Designing a Helical Minibinder for 2-Oxo-4-hydroxy-4-carboxy-5-ureidoimidazoline Decarboxylase

The surface to be covered is a mostly helical patch on 2-oxo-4-hydroxy-4-carboxy-5-ureidoimidazoline decarboxylase from Clupeocephala. Aromatic and aliphatic side chains line one part of it, and several arginines lie toward the other. A 68-residue binder lays two helices across this patch. All structures and outcomes described here are computed by structure prediction, and none is a measurement of binding.

Target sequence: MDISTVNSLSYEDFVDTFGNVVERSPLIVAAIWPYRPFANLSDLEARISELIDSLPESGKEGILRCHPDLAGRDLQRGTLTRESQEEQSQAGMASLNPEETTRMYRLNTEYKRRFGFPFIICAKMNNKAAILRQLTERSGNSQTKERAHAIDEVKKICNLRLRNVVLPDIQNKL

Starting binder sequence: MSEELKYKKEMLEIFKKNLIEEYEEALEDIVENPDEETLEDNIQLVKAQLEIFRIIQKKVKEEEKKEQ

Structure prediction before any mutation:
């Protein structure tokens, strides 16, 4: 849909349409609805980013904790949200061999134990090798640095999910 | 009361309704899959959603005090 259609949505339709652009955190999307009319897709993206940045660090961690494990039980059982299922499948997380699955489980467990939230990466922008490398490298970050990095990844995921629904004002026909 | 603050209060009421729906889904998942991992996963999800709700509620309450 174009931005003029977005601006015409009722509150209920807006939340139904965009409620999972930040994973299982519909309040984030709901809170920006009063800033309509949005000038363009970039304005919508910026409003969400600004709201996230305005939260205290505990609120940012709450957003992070709403995200599923990468290559976890929800992927195996098919209980991910539609968006998360597609994104993880495209990154090869549904086709791990047993050794890769064990390695991912160990690395995810250690990451979560250290930081208190799941490892978050924009899976659509990364392949399996890049995901494994980043999980290893980012496990060495400080708490503050890793929280900020994880929030940046949430924003990347959000923008890609928005772009699946909203047409940009400058056409991307390539 | 500012229009922005009034809107934030309405937003919290709507989120409360959405949170109740999430609780119902969590209970259904736990009933259908009674293993410890399913229970823990649903506890952590609901806890995270409640943390976000409490933070927004606290900000709204602080803004109300400023306007009084």
């Amino acid at each position: 849909m174009d931005i003029s259609t977005v601006n015409s949505l009722s509150y209920e339709d807006f939340v139904d349409t965009f409620g999972n652009v930040v994973e299982r955190s519909p309040l984030i999307v709901a809170a920006i609805w009063p800033y309509r009319p949005f000038a363009n897709l970039s304005d919508l993206e910026a409003r969400i980013s600004e709201l996230i940045d305005s939260l205290p660090e505990s609120g940012k961690e709450g957003i992070l904790r709403c995200h599923p494990d990468l290559a976890g039980r929800d992927l195996q059982r098919g209980t991910l949200t539609r968006e998360s299922q597609e994104e993880q499948s495209q990154a090869g997380m549904a086709s791990l061999n047993p050794e890769e699955t064990t390695r991912m489980y160990r690395l995810n467990t250690e990451y979560k134990r250290r930081f208190g939230f799941p490892f978050i990466i924009c899976a659509k922008m990364n392949n399996k090798a890049a995901i494994l490398r980043q999980l290893t490298e980012r496990s060495g970050n400080s708490q503050t640095k890793e929280r900020a990095h994880a929030i940046d990844e949430v924003k990347k995921i959000c923008n890609l999910r928005l772009r699946n629904v909203v047409l940009p004002d400058i056409q991307n026909k390539l | 009361m500012s229009e922005e603050l009034k809107y934030k209060k309405e937003m919290l009421e709507i989120f409360k309704k959405n949170l109740i729906e999430e609780y119902e889904e969590a209970l259904e998942d736990i009933v259908e899959n009674p293993d410890e991992e399913t229970l823990e996963d649903n506890i952590q999800l609901v806890k995270a959603q409640l943390e976000i709700f409490r933070i927004i509620q606290k900000k709204v309450k602080e803004e109300e005090k400023k306007e009084q």

Each candidate carries one or more substitutions in the binder and is compared with the parent sequence, meaning the best design so far.

The first candidate combines E37D and I55F, both in the second helix. Binder Glu37 forms a salt bridge with target Arg73, while Ile55 rests against the target's Pro56, Ser58 and Gly59. Predicted binding is weaker, and the parent sequence stays. The model cannot place this candidate reliably, so any explanation is tentative: aspartate has less reach, and phenylalanine may be too bulky.

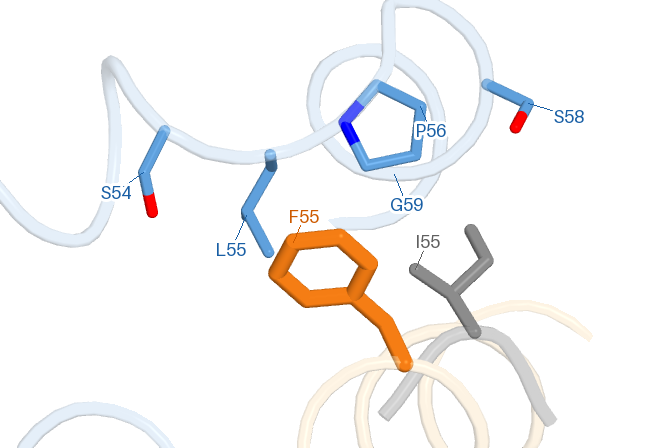
The I55F substitution near target Ser54, Leu55, Pro56, Ser58 and Gly59, with the old side chain gray, the new one orange and target residues blue. Only one of the repeated predictions is pictured each time, with dashes for its possible hydrogen bonds; the text goes by what most predictions agree on, which may be fewer bonds.

Q49K replaces a binder glutamine that hydrogen-bonds to the backbone of target Arg24. The calculation favors it, and it enters the parent sequence. Lysine packs against Arg24 instead, and binder Glu51 and Phe53 gain contact with target Ser58 and Leu27, respectively. Since lysine and arginine are both positive, the benefit probably comes from packing and a better-seated helix.

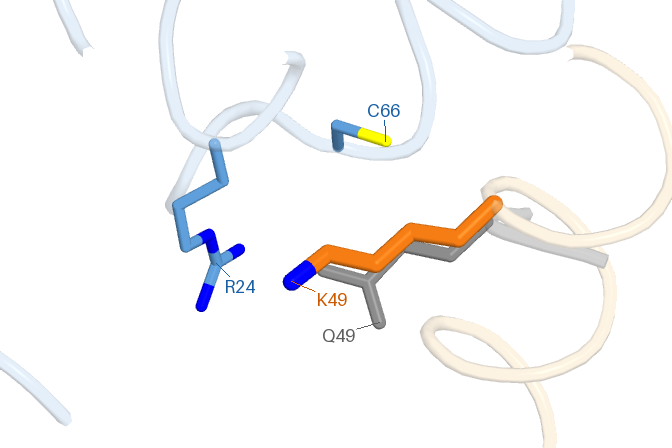
The Q49K substitution beside target Arg24 and Cys66.

In the first helix, Y7F removes the hydroxyl from a binder tyrosine that leans on target Trp33. This is predicted to boost binding greatly, and Phe7 is carried forward. The ring now nestles among the target's Tyr11, Trp33 and Pro34, and binder Phe15 reaches target Ala30. A hydroxyl is costly to bury without a partner, so its removal plausibly lets the ring settle into this nonpolar site.

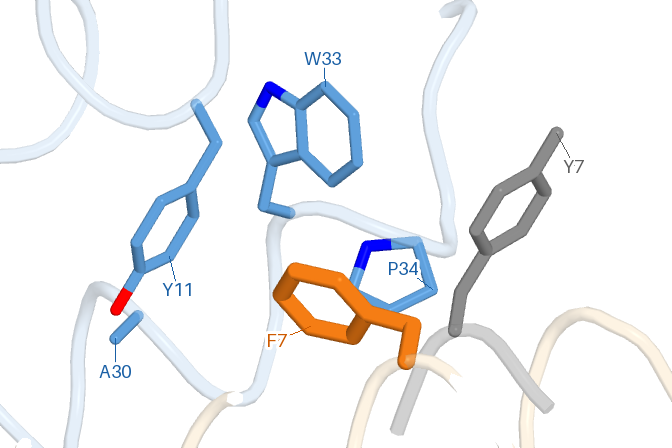
The Y7F substitution among target Tyr11, Ala30, Trp33 and Pro34.

The next candidate joins F7D, I55F and I56L. Binder Phe7 occupies the aromatic site just described, Ile55 touches target Pro56, and Ile56 touches target Leu27. Predicted binding is much weaker, and the candidate is dropped. Asp7 makes a salt bridge with target Arg36 but leaves Tyr11 and Trp33. Phe55 spreads over target Ser54, Leu55 and Pro56, and Leu56 moves to target Ala31. Lost aromatic packing is a likely cost, although the three effects cannot be separated.

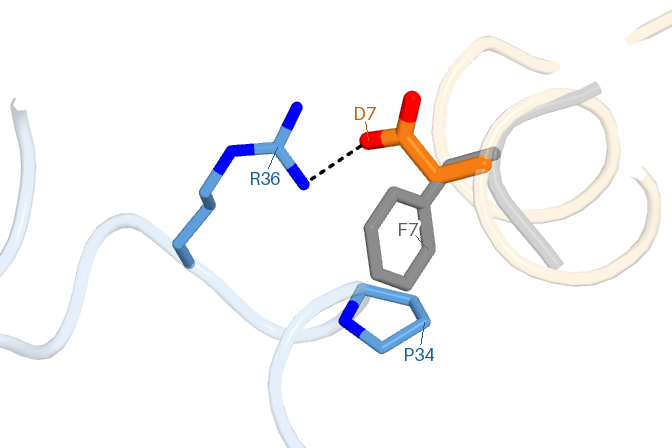
The F7D substitution near target Pro34 and Arg36, with the old binder laid onto the new pose.

E4V, K8Q and E37T are then tried together. Binder Glu4 lies on target Pro34, Lys8 grazes target Ala31 and Tyr35, and Glu37 lies on target Arg73. The combination is predicted to be very damaging and is not kept. Val4 adds contact with Tyr35, the other two residues keep their neighbors, and binder Thr38 loses its hydrogen bond to Arg73. These modest changes do not explain so large an effect.

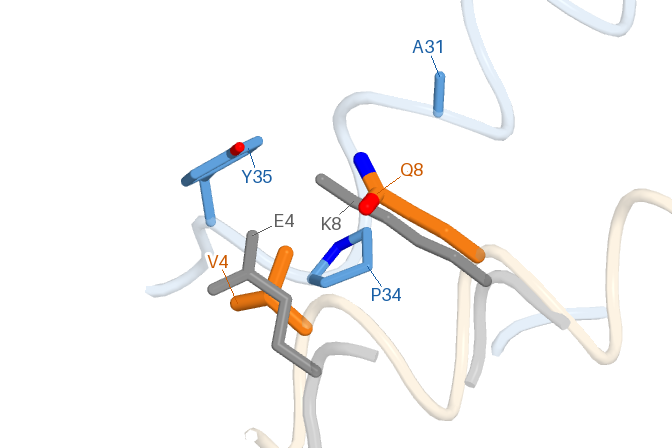
The E4V and K8Q substitutions near target Ala31, Pro34 and Tyr35.

Another candidate carries only E4V and E37T, again altering the residues on target Pro34 and Arg73. It is disfavored by the calculation, though less severely, and is also dropped. Val4 still touches Pro34, and Thr37 hydrogen-bonds to Arg73. Removing negative charge near the target's arginines may be costly. The comparison with the preceding candidate also suggests that K8Q added to the damage there.

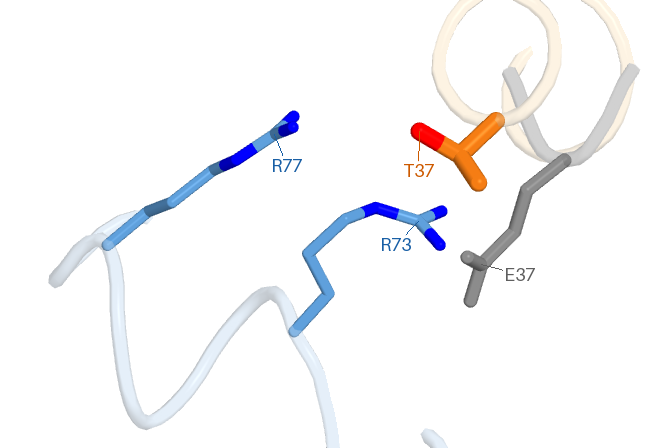
The E37T substitution beside target Arg73 and Arg77.

I14R and I52M alter one position in each helix. Binder Ile14 only brushes target Tyr11, whereas Ile52 sits against target Gly62 and Ile63. The pair is predicted to diminish binding sharply, leaving the parent sequence in place. Arg14 gains a salt bridge with target Glu12, and Met52 extends to target Leu27, Ile28 and Leu55. However, binder Met11, Phe15 and Lys49 each lose a contact, suggesting that the longer side chains disturb the fit elsewhere.

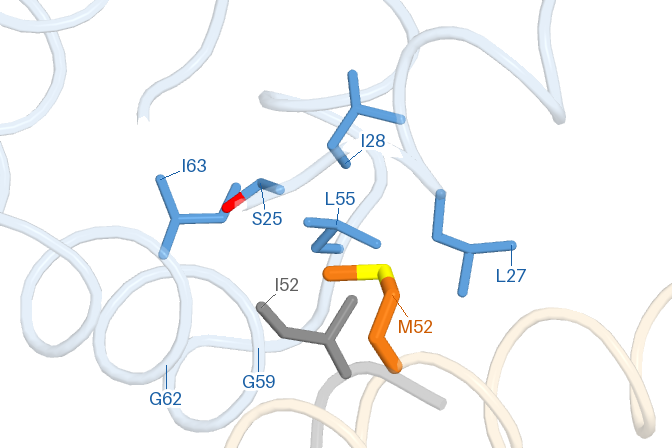
The I52M substitution among target Ser25, Leu27, Ile28, Leu55, Gly59, Gly62 and Ile63.

The candidate with E51M and I56L changes binder Glu51, which forms a salt bridge with target Arg65, and Ile56, which contacts target Leu27. The calculation strongly disfavors it, and neither substitution is retained. No dependable binding arrangement emerges, so the loss cannot be traced to either position.

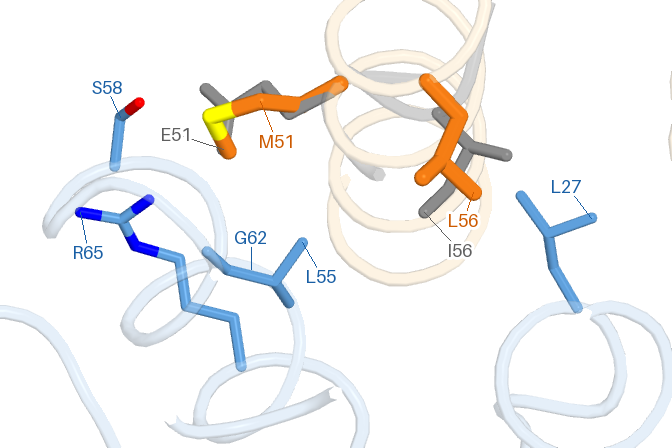
The E51M and I56L substitutions near target Leu27, Leu55, Ser58, Gly62 and Arg65.

F7Y, I56M and K59R come next. Binder Phe7 lies among target Tyr11, Trp33 and Pro34, Ile56 meets target Leu27, and Lys59 skims target Ser54 and Leu55. Predicted binding is far weaker, so the parent sequence stands. Met56 shifts to target Ala31 and Leu51, and Arg59 hydrogen-bonds to Ser54. Tyr7 again touches only Trp33; because this reverses an earlier large gain, the restored hydroxyl probably accounts for part of the loss.

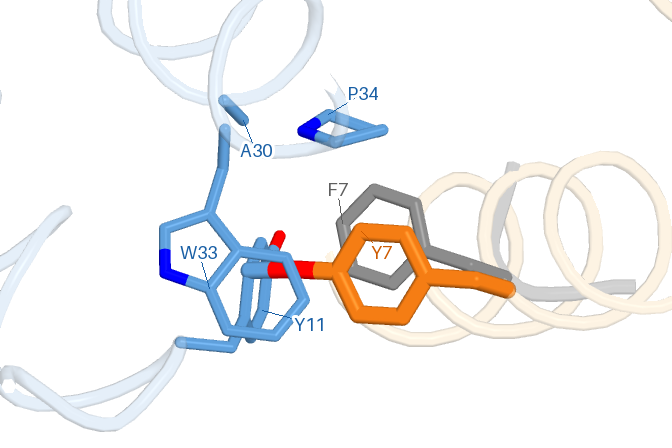
The F7Y substitution among target Tyr11, Ala30, Trp33 and Pro34.

T38S, A48V and K59E span the second helix. Binder Thr38 hydrogen-bonds to target Arg73, Ala48 fits against target Gly62 and Arg65, and Lys59 lightly touches target Ser54 and Leu55. The set is predicted to be severely damaging and is discarded. Its position on the target is uncertain. Valine may crowd the close approach that alanine allows, but the other substitutions could also be responsible.

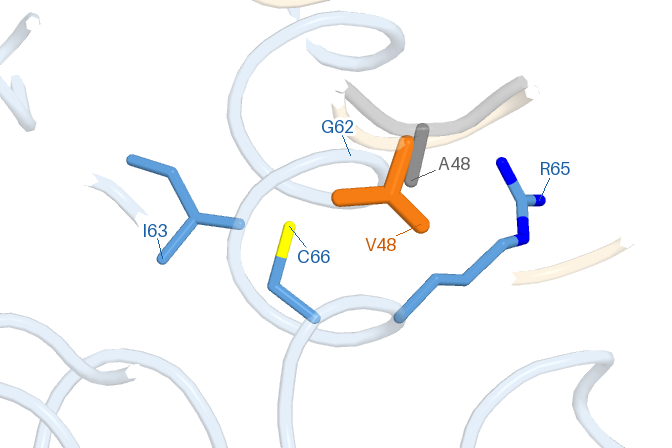
The A48V substitution near target Gly62, Ile63, Arg65 and Cys66, with the variant laid onto the earlier design's pose.

E51T and I55V shorten the binder residues that pair with target Arg65 and rest on target Pro56, respectively. The candidate is predicted to be advantageous and becomes the parent sequence. Thr51 gives up the salt bridge and packs against target Ser58, while Val55 contacts target Leu55, Pro56 and Gly59. Smaller side chains may let the helices approach more closely, and the salt bridge appears dispensable.

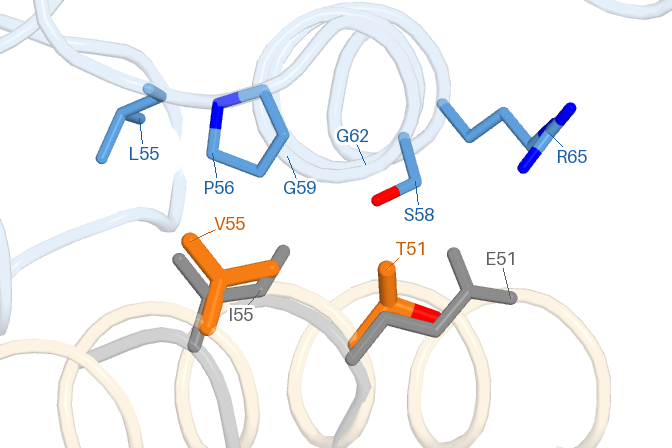
The I55V and E51T substitutions near target Leu55, Pro56, Ser58, Gly59, Gly62 and Arg65.

The following candidate introduces T38L, T51M and V55G. Binder Thr38 now only grazes target Arg73 and Arg77, Thr51 touches target Ser58, and Val55 covers target Leu55, Pro56 and Gly59. Predicted binding is stronger, and all three are carried forward. Leu38 and Gly55 make little contact, but Met51 stretches along the target's Ser58, Glu61, Gly62 and Arg65. Binder Glu37 also gains a salt bridge with Arg77.

No single substitution can take the credit. Methionine at binder position 51 fared badly earlier, alongside Leu56 and Ile55, so its value seems to depend on its neighbors. Gly55 may give it room, despite glycine's usual cost to helix stability.

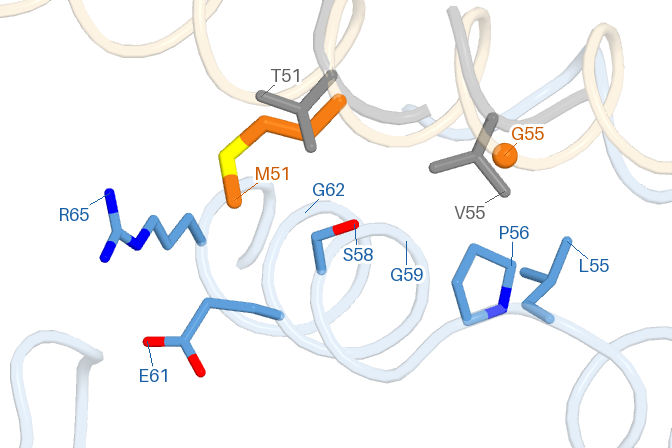
The T51M and V55G substitutions near target Leu55, Pro56, Ser58, Gly59, Glu61, Gly62 and Arg65.

K59H is tested alone. In the current parent sequence, binder Lys59 packs against target Leu51 and Ser54 and hydrogen-bonds to the serine. The substitution is predicted to diminish binding, so lysine stays. Histidine scarcely reaches either residue, and binder Glu4 loses a hydrogen bond to target Tyr35. The shorter, stiffer side chain seems less suited to lying along this surface.

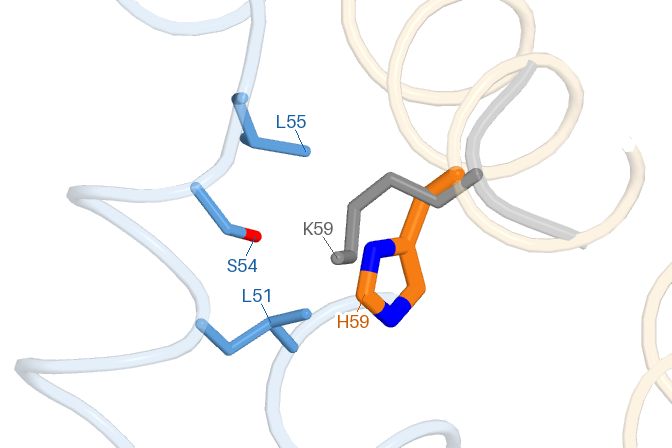
The K59H substitution beside target Leu51, Ser54 and Leu55.

E4V, also on its own, replaces a binder glutamate that now both packs against and hydrogen-bonds to target Tyr35. It is predicted to be tolerated, with essentially no change, and the parent sequence is kept. Valine rests on target Pro34 and Tyr35, perhaps offsetting the lost bond. This points toward E37T as the cause of the earlier paired loss, although the parent sequence has since changed.

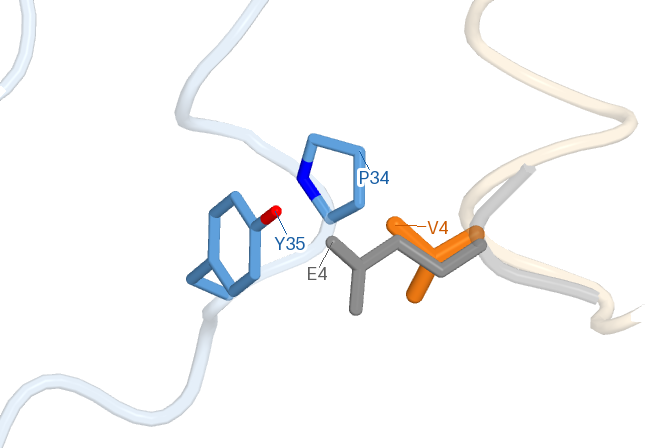
The E4V substitution beside target Pro34 and Tyr35.

E37T returns with L38V and V60L. Binder Glu37 forms a salt bridge with target Arg77, Leu38 brushes the same arginine, and Val60 has no lasting target contact. The calculation disfavors the candidate, which is set aside. Thr37 only grazes target Arg73, and neither Val38 nor Leu60 engages the target steadily. The missing salt bridge is a plausible cause, though it is not tested separately.

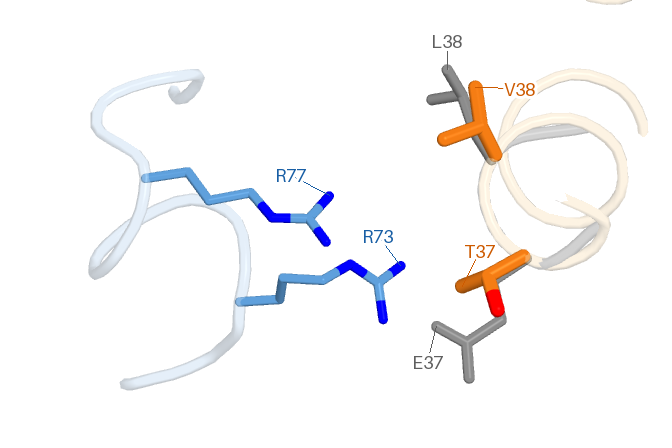
The E37T and L38V substitutions near target Arg73 and Arg77.

F7W enlarges the binder ring that sits among target Tyr11, Trp33 and Pro34. Predicted binding is weaker, and phenylalanine remains. Tryptophan touches the same residues, so the contacts do not account for the difference. Taken with the tyrosine result, it suggests that the site prefers a compact ring without a polar group.

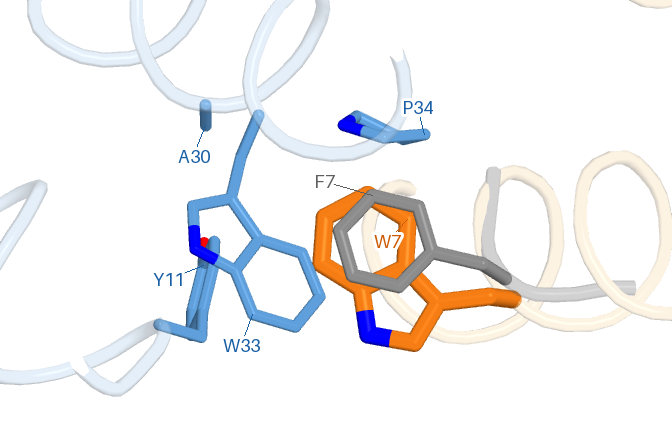
The F7W substitution among target Tyr11, Ala30, Trp33 and Pro34.

D41W, A48W and K59T form another candidate. Binder Asp41 makes a salt bridge with target Arg73, Ala48 lies against target Gly62, Arg65 and Cys66, and Lys59 holds target Leu51 and Ser54. The calculation disfavors it heavily, and it is not adopted. Trp41 finds no stable partner, Trp48 loses contact with Gly62, and Thr59 makes only glancing contact. Binder Met51 also leaves Arg65 and Glu37 leaves Arg77, as might happen if added bulk displaced the helix.

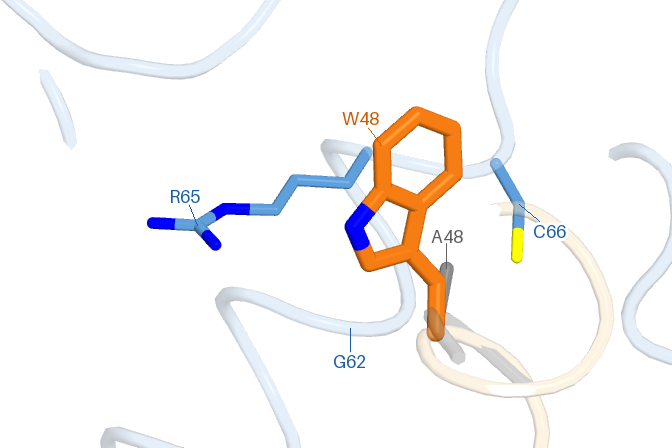
The A48W substitution near target Gly62, Arg65 and Cys66.

N18I is paired with K59H. Binder Asn18 makes no steady target contact, while Lys59 lies on target Leu51 and Ser54. The pair is predicted to be damaging, and the parent sequence is unchanged. Ile18 stays clear of the target. His59 hydrogen-bonds to Ser54 but lacks lysine's packing, suggesting that the bond alone is not enough.

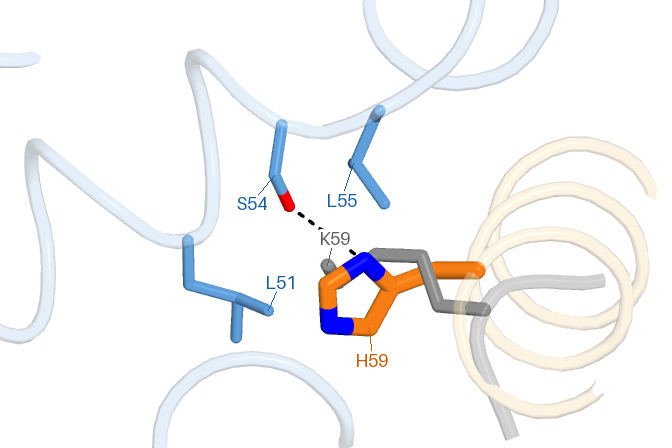
The K59H substitution near target Leu51, Ser54 and Leu55.

The best design is therefore the candidate that introduced T38L, T51M and V55G. Relative to the start, it carries Y7F, T38L, Q49K, E51M and I55G. Its interface is modelled with confidence, and its predicted binding is much stronger than that of the starting design.

Final binder sequence: MSEELKFKKEMLEIFKKNLIEEYEEALEDIVENPDEELLEDNIQLVKAKLMIFRGIQKKVKEEEKKEQ

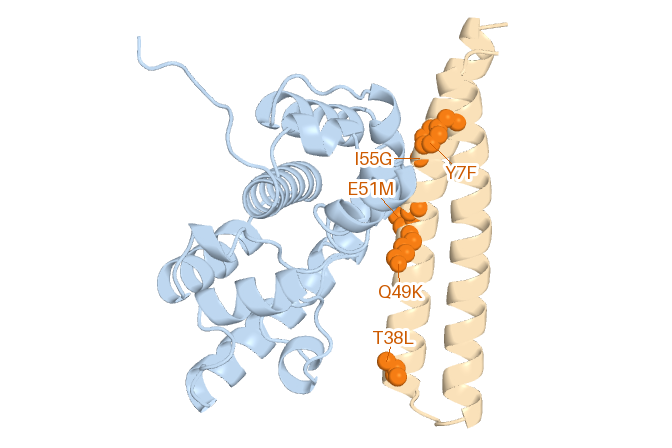
The whole final complex, with the target pale blue, the binder pale orange and side chains that differ from the start as orange spheres.

On the binder's first helix, the predictions favor phenylalanine at position 7, facing target Tyr11, Trp33 and Pro34, over tyrosine or tryptophan. The nonpolar binder residues Met11, Leu12 and Phe15 cover the patch around target Leu27, while position 4 accepts glutamate or valine.

On the second helix, the predictions favor lysine at position 49, against target Arg24, and at 59, against target Leu51 and Ser54. The favored design fits closely along the target helix bearing Gly59 and Gly62, with small residues at binder positions 48 and 55, methionine at 51, and isoleucines at 52 and 56. Acidic residues at binder positions 37 and 41 meet target Arg77 and Arg73. On the less certain evidence of combined substitutions, the changes to avoid are added bulk at 48 or 55, replacement of either isoleucine, and loss of those acids.